# Exploring a nanobody interface with a histidine phosphatase family protein

A tryptophan on a surface loop is the most distinctive residue of this site, with arginines and lysines close by. The target is a histidine phosphatase family protein from a Saprospiraceae bacterium, possibly just one domain of it.

Target sequence: MQKLIFVVRHAKSSWESPLKDLDRPLNDRGIRTAPIMAALFKDLILGPTLVISSPANRAFSTAKVFHAECQLEEPIKVVNDLYFGDEESYLESIRKVADKFRTVALFGHNPKVEDFSARVVNGYTGNVPTCAIMSFISEVNEWKEVDWSTIQYNKHYFPKELE

Starting nanobody: QVQLVESGGGLVQAGGSLRLSCAASGSTFSDLDIGWYRQAPGKQRDFLAVIDVDGYTEYADSVKGRFTISRDNAKNTAYLQMNSLKVEDTAVYYCAAQLPYGPDEFYWGQGTQVTVSS

A model of the two together, with the target as the first chain:
Amino acid sequence: MQKLIFVVRHAKSSWESPLKDLDRPLNDRGIRTAPIMAALFKDLILGPTLVISSPANRAFSTAKVFHAECQLEEPIKVVNDLYFGDEESYLESIRKVADKFRTVALFGHNPKVEDFSARVVNGYTGNVPTCAIMSFISEVNEWKEVDWSTIQYNKHYFPKELE
Amino acid sequence: QVQLVESGGGLVQAGGSLRLSCAASGSTFSDLDIGWYRQAPGKQRDFLAVIDVDGYTEYADSVKGRFTISRDNAKNTAYLQMNSLKVEDTAVYYCAAQLPYGPDEFYWGQGTQVTVSS
Repeated sequence: MQKLIFVVRHAKSSWESPLKDLDRPLNDRGIRTAPIMAALFKDLILGPTLVISSPANRAFSTAKVFHAECQLEEPIKVVNDLYFGDEESYLESIRKVADKFRTVALFGHNPKVEDFSARVVNGYTGNVPTCAIMSFISEVNEWKEVDWSTIQYNKHYFPKELE
Repeated sequence: QVQLVESGGGLVQAGGSLRLSCAASGSTFSDLDIGWYRQAPGKQRDFLAVIDVDGYTEYADSVKGRFTISRDNAKNTAYLQMNSLKVEDTAVYYCAAQLPYGPDEFYWGQGTQVTVSS
């Protein structure tokens, strides 16, 4: 069965100090961009959808906008290793998704989003800008069967390319 | 890796102006968000201004209206124009950059001293 996987880099964040990195909020540009990308994302998802986010304010704030735009019933799941781990942590989070969901979206950070993309697309060297949506497909019966070899790149959606 | 080199610091009288430069190398400059921080003796490093790849700017309230950040992608350089300088602006000024691809972390220059005399 086709499962949809989205990996989203958080929207632009503020440089205002002395905030801890985890607490850095979206800046005004990020606040404007996130709803635009969320409206696009609403048209891309299929079936029951789970949103997973890093604990960082900038990632969770981006995820909240997408979650609200899609009017999802399932609460956002926070996974610490989307911030503290590596791209393997993104795969492990995908493998733990309940089989009632058809779509999963993970909100995280570079370089992990770029590294995830590079694991799926051999030799991927493209930039993944803030608030980019990276779209993947996996043809498996259960989420626990998802592996690097089962994930196929579908498409990317970058804020600047929509203008 | 990104390397940042600040220049343009020095001694200036209160009410005067300075223009700091930040030259970047080791990455495509037009892909960088670039900004400025400063650190006075015994104090924490404070945010001043940032300019993103599209020219969007953000300023700390303490310098809004006096400082202007800009970029020249052809010269791989960002600038901080500092007007109406005050003695309390005396600090080491640091250029910072964030890569759009690769680690979601800041790169720092070595700093340039600005001293404002009364």

Numbering is sequential along each chain, not by an antibody scheme. All structures and binding effects here are computed predictions rather than measurements.

Initially, binder Asp33, Tyr37, Phe47, Val50, Gln98 and Phe106 surround target Trp15, while binder aspartates pair with the site's basic residues. Every replacement is in the binder.

## Variant 1: V53E+E58L+G102H

Binder Glu58 hydrogen-bonds to target Ser14, near the like-charged Glu16. Binder Val53 grazes target Lys160, and Gly102 skims target Asn110, Pro111 and Glu114. Predicted binding is much weaker than for the starting design, with no reliable pose. Leucine cannot keep the side-chain hydrogen bond, though any of the three replacements could be responsible.

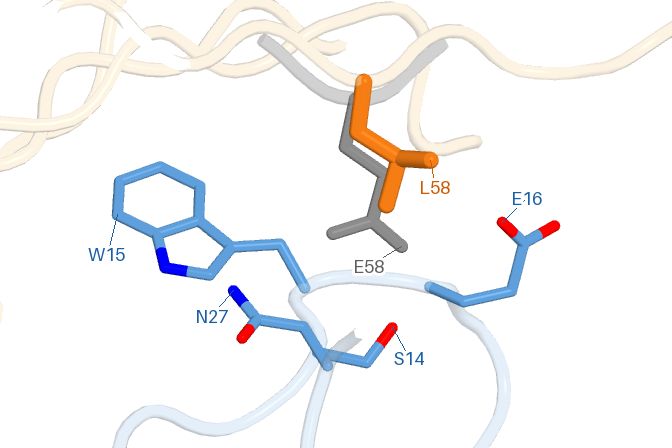
E58L overlaid on the earlier pose near target Ser14 and Glu16, with the old side chain gray, the new one orange and target residues blue. These views use one predicted model apiece and draw its polar contacts as dashes; some don't hold up in repeat predictions, and the text doesn't count them.

## Variant 2: D104G

In CDR3, binder Asp104 forms salt bridges with target Arg9 and Arg58 and a hydrogen bond with target His10. The variant ranks worse, and its placement is uncertain. Glycine cannot make those contacts, but the cost may instead come from a more flexible loop.

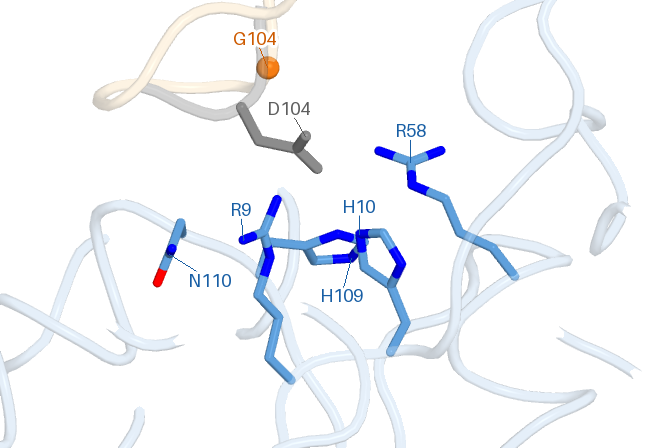
D104G overlaid on the earlier pose beside target Arg9, His10 and Arg58.

## Variant 3: D31Y+G35L+D54N

Binder Asp54 pairs with target Arg29 and Lys160, while Asp31 and Gly35 in CDR1 lightly touch target Asn127 and Trp15, respectively. The combination is expected to reduce affinity sharply, and no dependable complex emerges. Asparagine lacks the charge for salt bridges, and leucine may crowd the tryptophan.

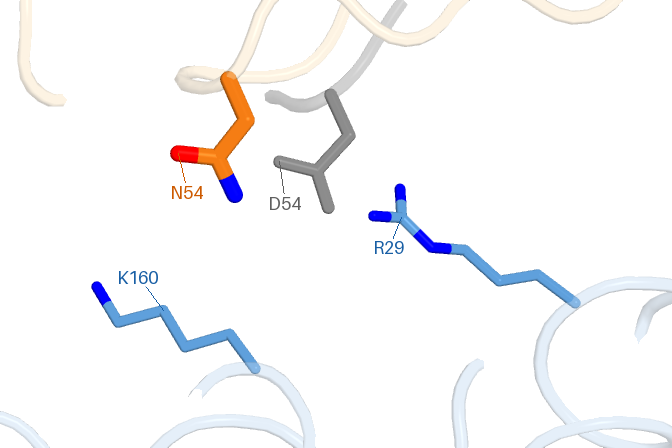
D54N with target Arg29 and Lys160.

## Variant 4: Y56F+Y101W+G102K

Binder Tyr56 rests on target Arg29 and Tyr101 on target Asn127, with Gly102 just reaching the patch around target Pro111. Predicted binding weakens. Without a trustworthy pose the cause is open, although two larger neighbouring side chains may overfill the space around CDR3.

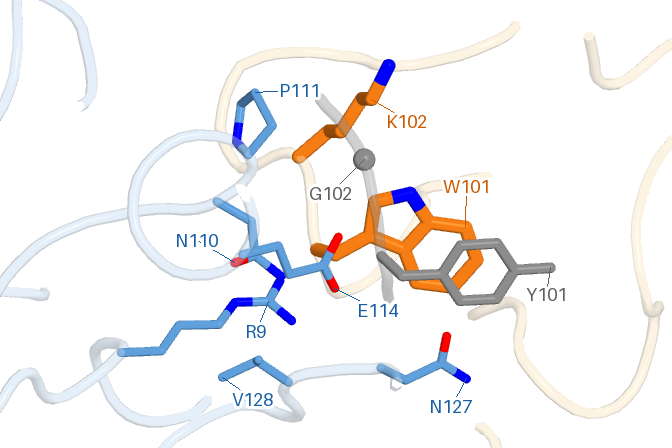
Y101W+G102K overlaid on the earlier pose near target Pro111, Glu114 and Asn127.

## Variant 5: G102I

Binder Gly102, which skims target Asn110, Pro111 and Glu114, is replaced alone. This ranks worse, so the starting design remains the current lead. The pose is unresolved, but the result suggests that the position needs glycine's small size or backbone freedom.

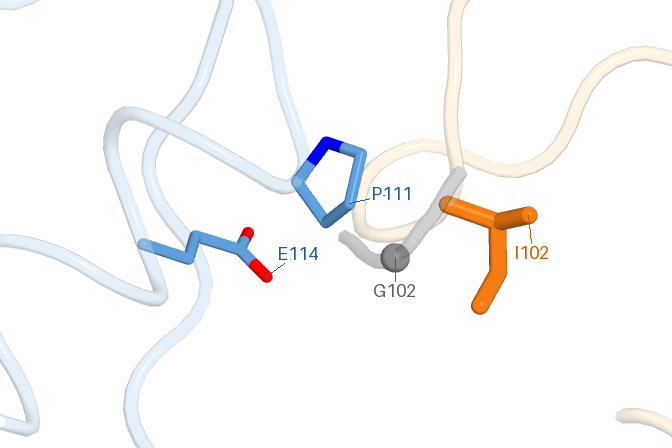
G102I beside target Pro111 and Glu114.

## Variant 6: F29L+I34M+Y56F

In CDR1, binder Phe29 has no persistent target contact and Ile34 grazes target Trp15. In CDR2, Tyr56 lies against target Arg29. The set is expected to enhance affinity and becomes the current lead.

Each new residue behaves like its predecessor, so the tyrosine hydroxyl appears dispensable. Elsewhere, binder Ala96 now meets target Trp15, and Tyr101 reaches target Pro129. Repacking within the nanobody may shift its loops, but no single replacement can be credited.

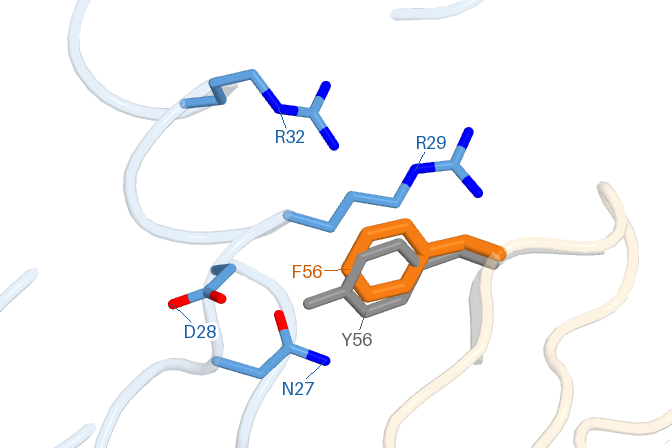
Y56F with target Asn27, Asp28, Arg29 and Arg32.

## Variant 7: D52Y+P100R+F106P

Binder Asp52 touches target Lys12 and pairs with target Arg29. In CDR3, the Pro100 backbone hydrogen-bonds to target Arg9, and Phe106 flanks target Trp15. The variant ranks far below the current lead.

Binder Tyr52 contacts target Lys12 and Trp15 and hydrogen-bonds to target Asn27, but the salt bridge is gone. Binder Arg100 keeps the backbone bond, Pro106 disengages, and Asp54 loses its packing on target Arg29 and its bridge to target Lys160. These losses probably outweigh both the new contacts and the separation of binder Glu58 from target Glu16.

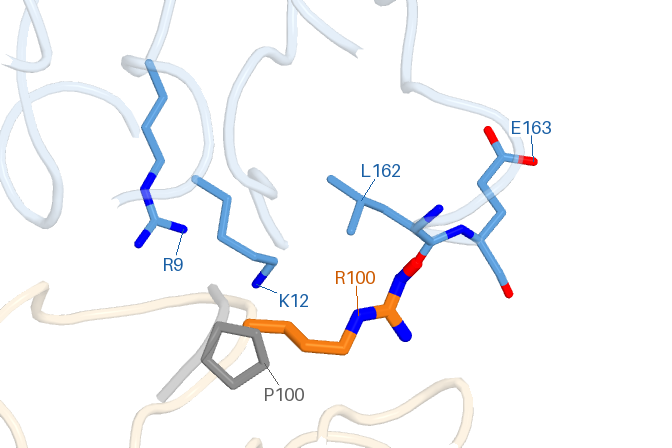
P100R near target Arg9, Lys12, Leu162 and Glu163.

## Variant 8: P100V+P103S+D104A

Binder Pro100 bonds through its backbone to target Arg9, and Pro103 brushes target Asn110 and Pro111. In the current lead, binder Asp104 pairs with target Arg9 and hydrogen-bonds to target His10. Predicted binding is stronger, and all three replacements carry forward.

Binder Val100 and Ser103 preserve the old contacts, Ala104 only grazes target Arg9, and Tyr101 leaves target Pro129. The contacts do not explain the gain. Removing two prolines may relax CDR3, with alanine restraining the backbone more than glycine does in variant 2.

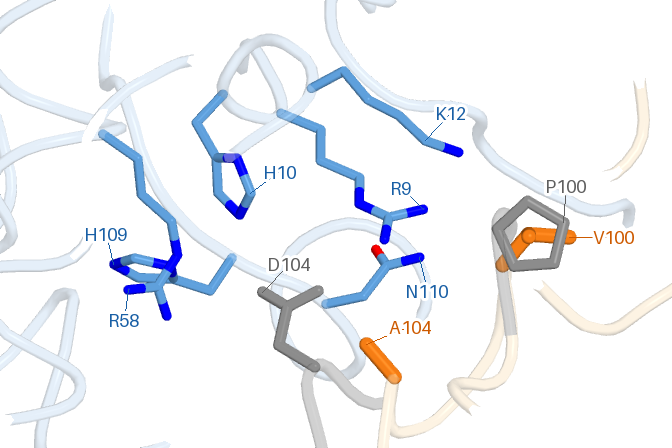
P100V+D104A with target Arg9, His10 and Arg58.

## Variant 9: V50N+F56L+A96G

Binder Val50 and Ala96 sit against target Trp15, and Phe56 against target Arg29. A large loss of affinity is predicted, with no settled pose. The tryptophan's pocket probably suffers from becoming more polar and less filled, and leucine offers the arginine no aromatic face.

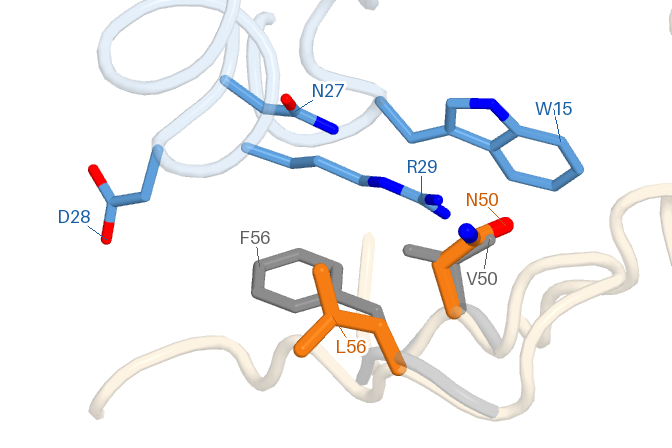
V50N+F56L overlaid on the earlier pose near target Trp15 and Arg29.

## Variant 10: D52H+E58I+G102T

Binder Asp52 pairs with target Arg29, Glu58 hydrogen-bonds to target Ser14, and the Gly102 backbone now bonds to target Glu114. This variant ranks far worse and cannot be placed reliably. Removing two acids from a basic site is a plausible cause, as is adding a branched side chain at position 102.

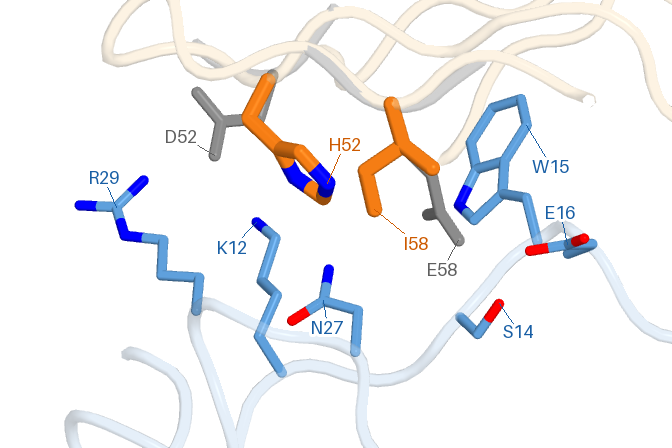
D52H+E58I overlaid on the earlier pose near target Ser14, Glu16 and Arg29.

## Variant 11: G35F+D52L+F56I

Binder Gly35 borders target Trp15, while Asp52 and Phe56 in CDR2 engage target Arg29 through charge and packing. Modelled binding is much weaker, and the geometry is uncertain. The arginine presumably misses its acidic and aromatic partners, and phenylalanine may take up the tryptophan's space.

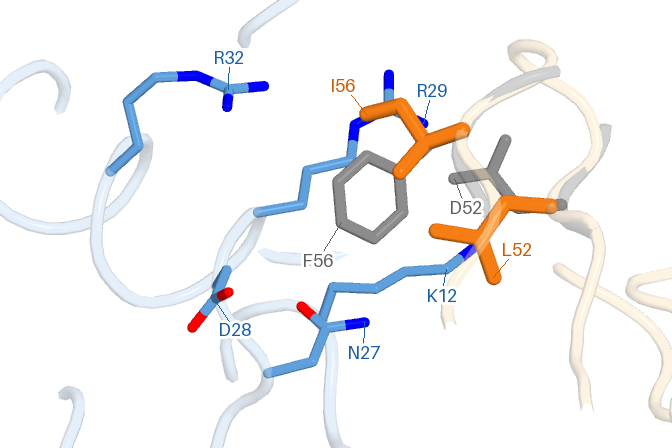
D52L+F56I overlaid on the earlier pose near target Lys12, Asn27 and Arg29.

## Variant 12: S103M

Binder Ser103 makes only glancing contact with target Asn110 and Pro111. Methionine is expected to reduce affinity. It settles on target Pro111, and binder Phe56 gains contact with target Asp28, but binder Gln98 loses the hydrogen bond it makes to target Trp15 in the current lead. The extra packing may pull CDR3 out of position.

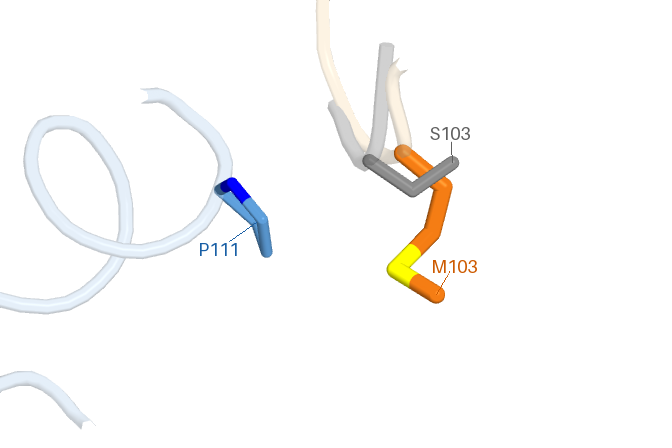
S103M beside target Pro111.

## Variant 13: D54E+Y101K+G102L

Binder Asp54 bridges target Arg29 and Lys160, Tyr101 leans on target Asn127, and the Gly102 backbone bonds to target Glu114. The result ranks far worse.

Binder Glu54 keeps its salt bridges and Lys101 still meets target Asn127, while Leu102 trades the backbone bond for contact with target Pro111. Target Trp15 loses packing from binder Ala96 and its hydrogen bond with binder Gln98. As in variant 12, a disturbed CDR3 may loosen the pocket.

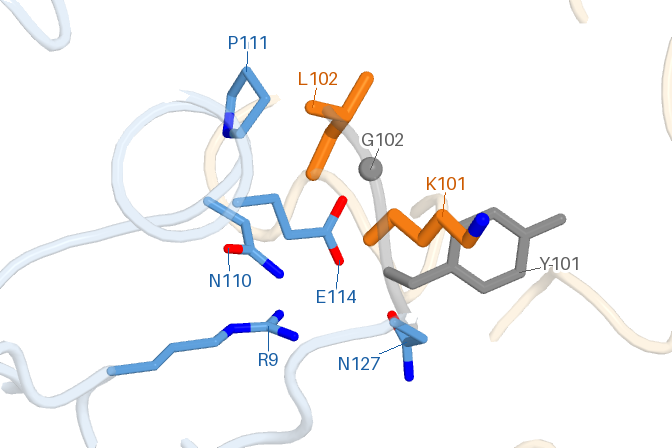
Y101K+G102L with target Pro111, Glu114 and Asn127.

## Variant 14: L32I

Binder Leu32, in CDR1, has no lasting contact with the target. Predicted binding strengthens, making this variant the current lead. Isoleucine also stays off the target, but binder Tyr101 extends its packing to target Val128 and Pro129. The effect is probably indirect, perhaps through the way CDR1 supports CDR3.

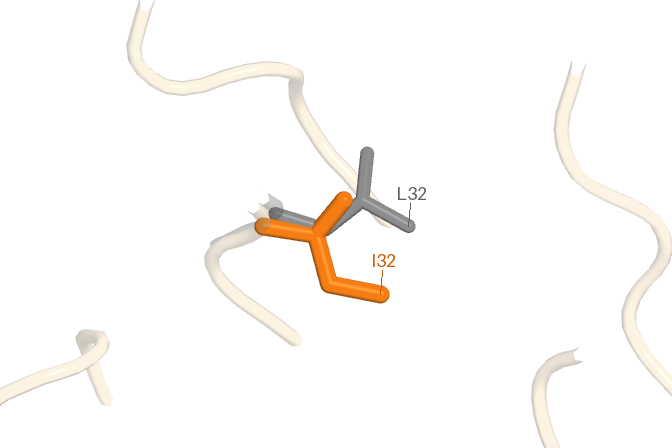
L32I, with no target residue close enough to be drawn.

## Variant 15: F56S+E58Y+Q98V

Binder Phe56 covers target Arg29, and Glu58 hydrogen-bonds to target Ser14 and the Trp15 backbone. Binder Gln98 both touches and hydrogen-bonds to that tryptophan. Expected affinity falls steeply, and no convincing pose appears. The new side chains likely cannot reproduce the aromatic packing or the polar network.

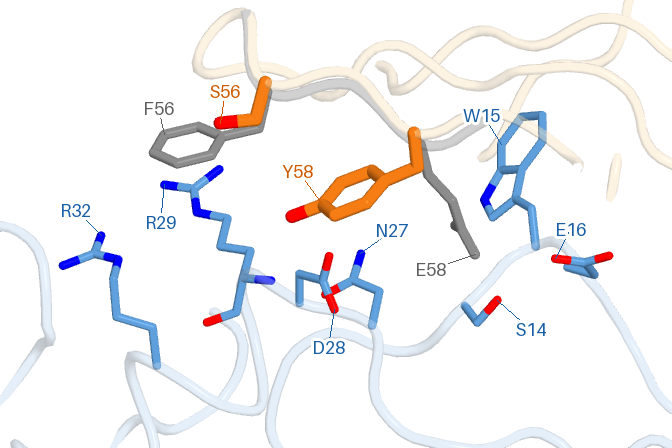
F56S+E58Y overlaid on the earlier pose near target Ser14, Trp15 and Arg29.

## Variant 16: G35I+V50T+Y59N

Binder Val50 presses on target Trp15, Gly35 just reaches it, and Tyr59 makes no consistent target contact. The variant ranks much worse, with its orientation unclear. Bulk at position 35 and a hydroxyl at position 50 may both spoil the pocket.

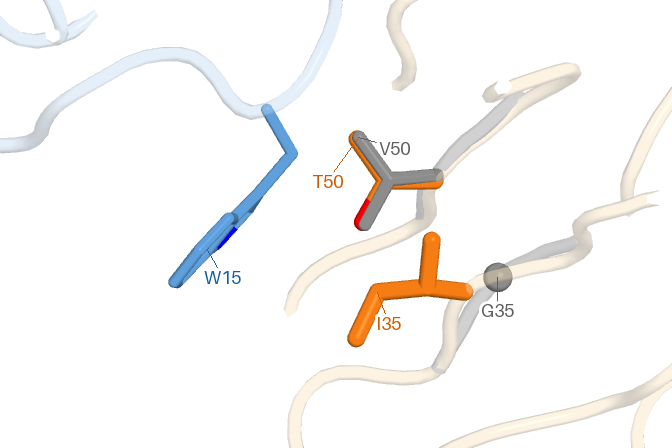
G35I+V50T around target Trp15.

## Variant 17: G35N+D54A+A97G

Binder Gly35 and Ala97 lightly contact target Trp15, and Asp54 pairs with target Arg29 and Lys160. Predicted binding is far weaker, with no credible arrangement to inspect. Lost salt bridges and a crowded pocket are both possible causes, as in variant 3.

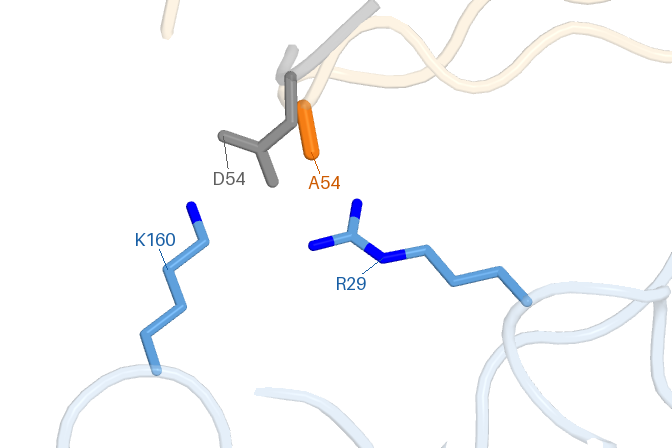
D54A overlaid on the earlier pose beside target Arg29 and Lys160.

## Variant 18: D33R+G35S+V50N

Binder Asp33 forms a salt bridge with target Lys12, while Gly35 borders target Trp15 and Val50 lies against it. These replacements are expected to reduce affinity greatly, and the pose is undetermined. Arginine probably repels the lysine, and the two polar side chains may suit the indole ring poorly.

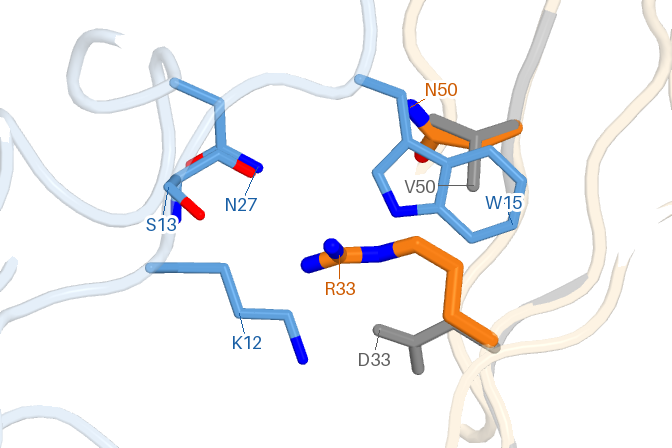
D33R+V50N overlaid on the earlier pose near target Lys12 and Trp15.

## The resulting design

Variant 14 is the best overall and ranks far better than the start. It carries F29L+L32I+I34M+Y56F+P100V+P103S+D104A, and its interface is predicted with confidence.

Final nanobody: QVQLVESGGGLVQAGGSLRLSCAASGSTLSDIDMGWYRQAPGKQRDFLAVIDVDGFTEYADSVKGRFTISRDNAKNTAYLQMNSLKVEDTAVYYCAAQLVYGSAEFYWGQGTQVTVSS

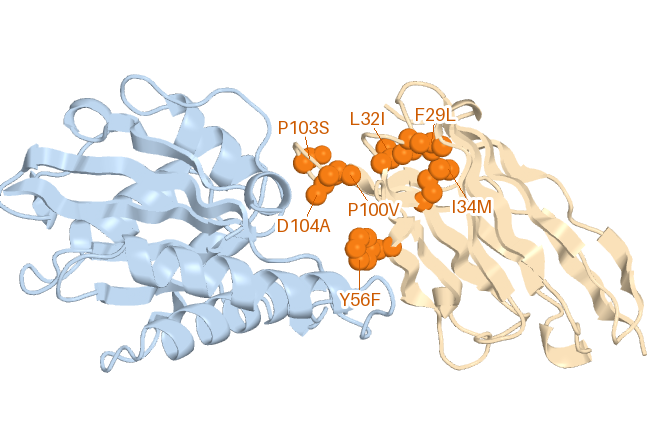
The whole final complex, with the target pale blue, the binder pale orange and side chains that differ from the start as orange spheres.

## What this target wants from a binder

The predictions favor a largely hydrophobic pocket for target Trp15, built from binder Tyr37, Phe47, Val50, Ala96 and Phe106, with hydrogen bonds from Tyr37, Glu58 and Gln98. Binder Gly35 appears to leave room for the ring.

They also favor acids facing the basic residues: binder Asp33 for target Lys12, Asp52 for target Arg29, and Asp54 for target Arg29 and Lys160. An aromatic ring at binder position 56 covers that arginine. Most of these preferences rest on modelled contacts and combined replacements, so their individual weights are uncertain.

In CDR3, the favored arrangement uses backbone hydrogen bonds from Val100 to target Arg9 and from Gly102 to target Glu114, with Tyr101 lying along target Asn127, Val128 and Pro129. Binder position 104 can do without its charge when alanine accompanies Val100 and Ser103. Conservative hydrophobic replacements behind the interface, such as L32I, can enhance predicted affinity.

Single replacements argue against isoleucine at binder position 102, methionine at 103 and glycine at 104. More tentatively, the combined variants argue against any side chain at 35 or 102, polar residues at 50, non-aromatic residues at 56, and removal of the acids at 33, 52, 54 and 58.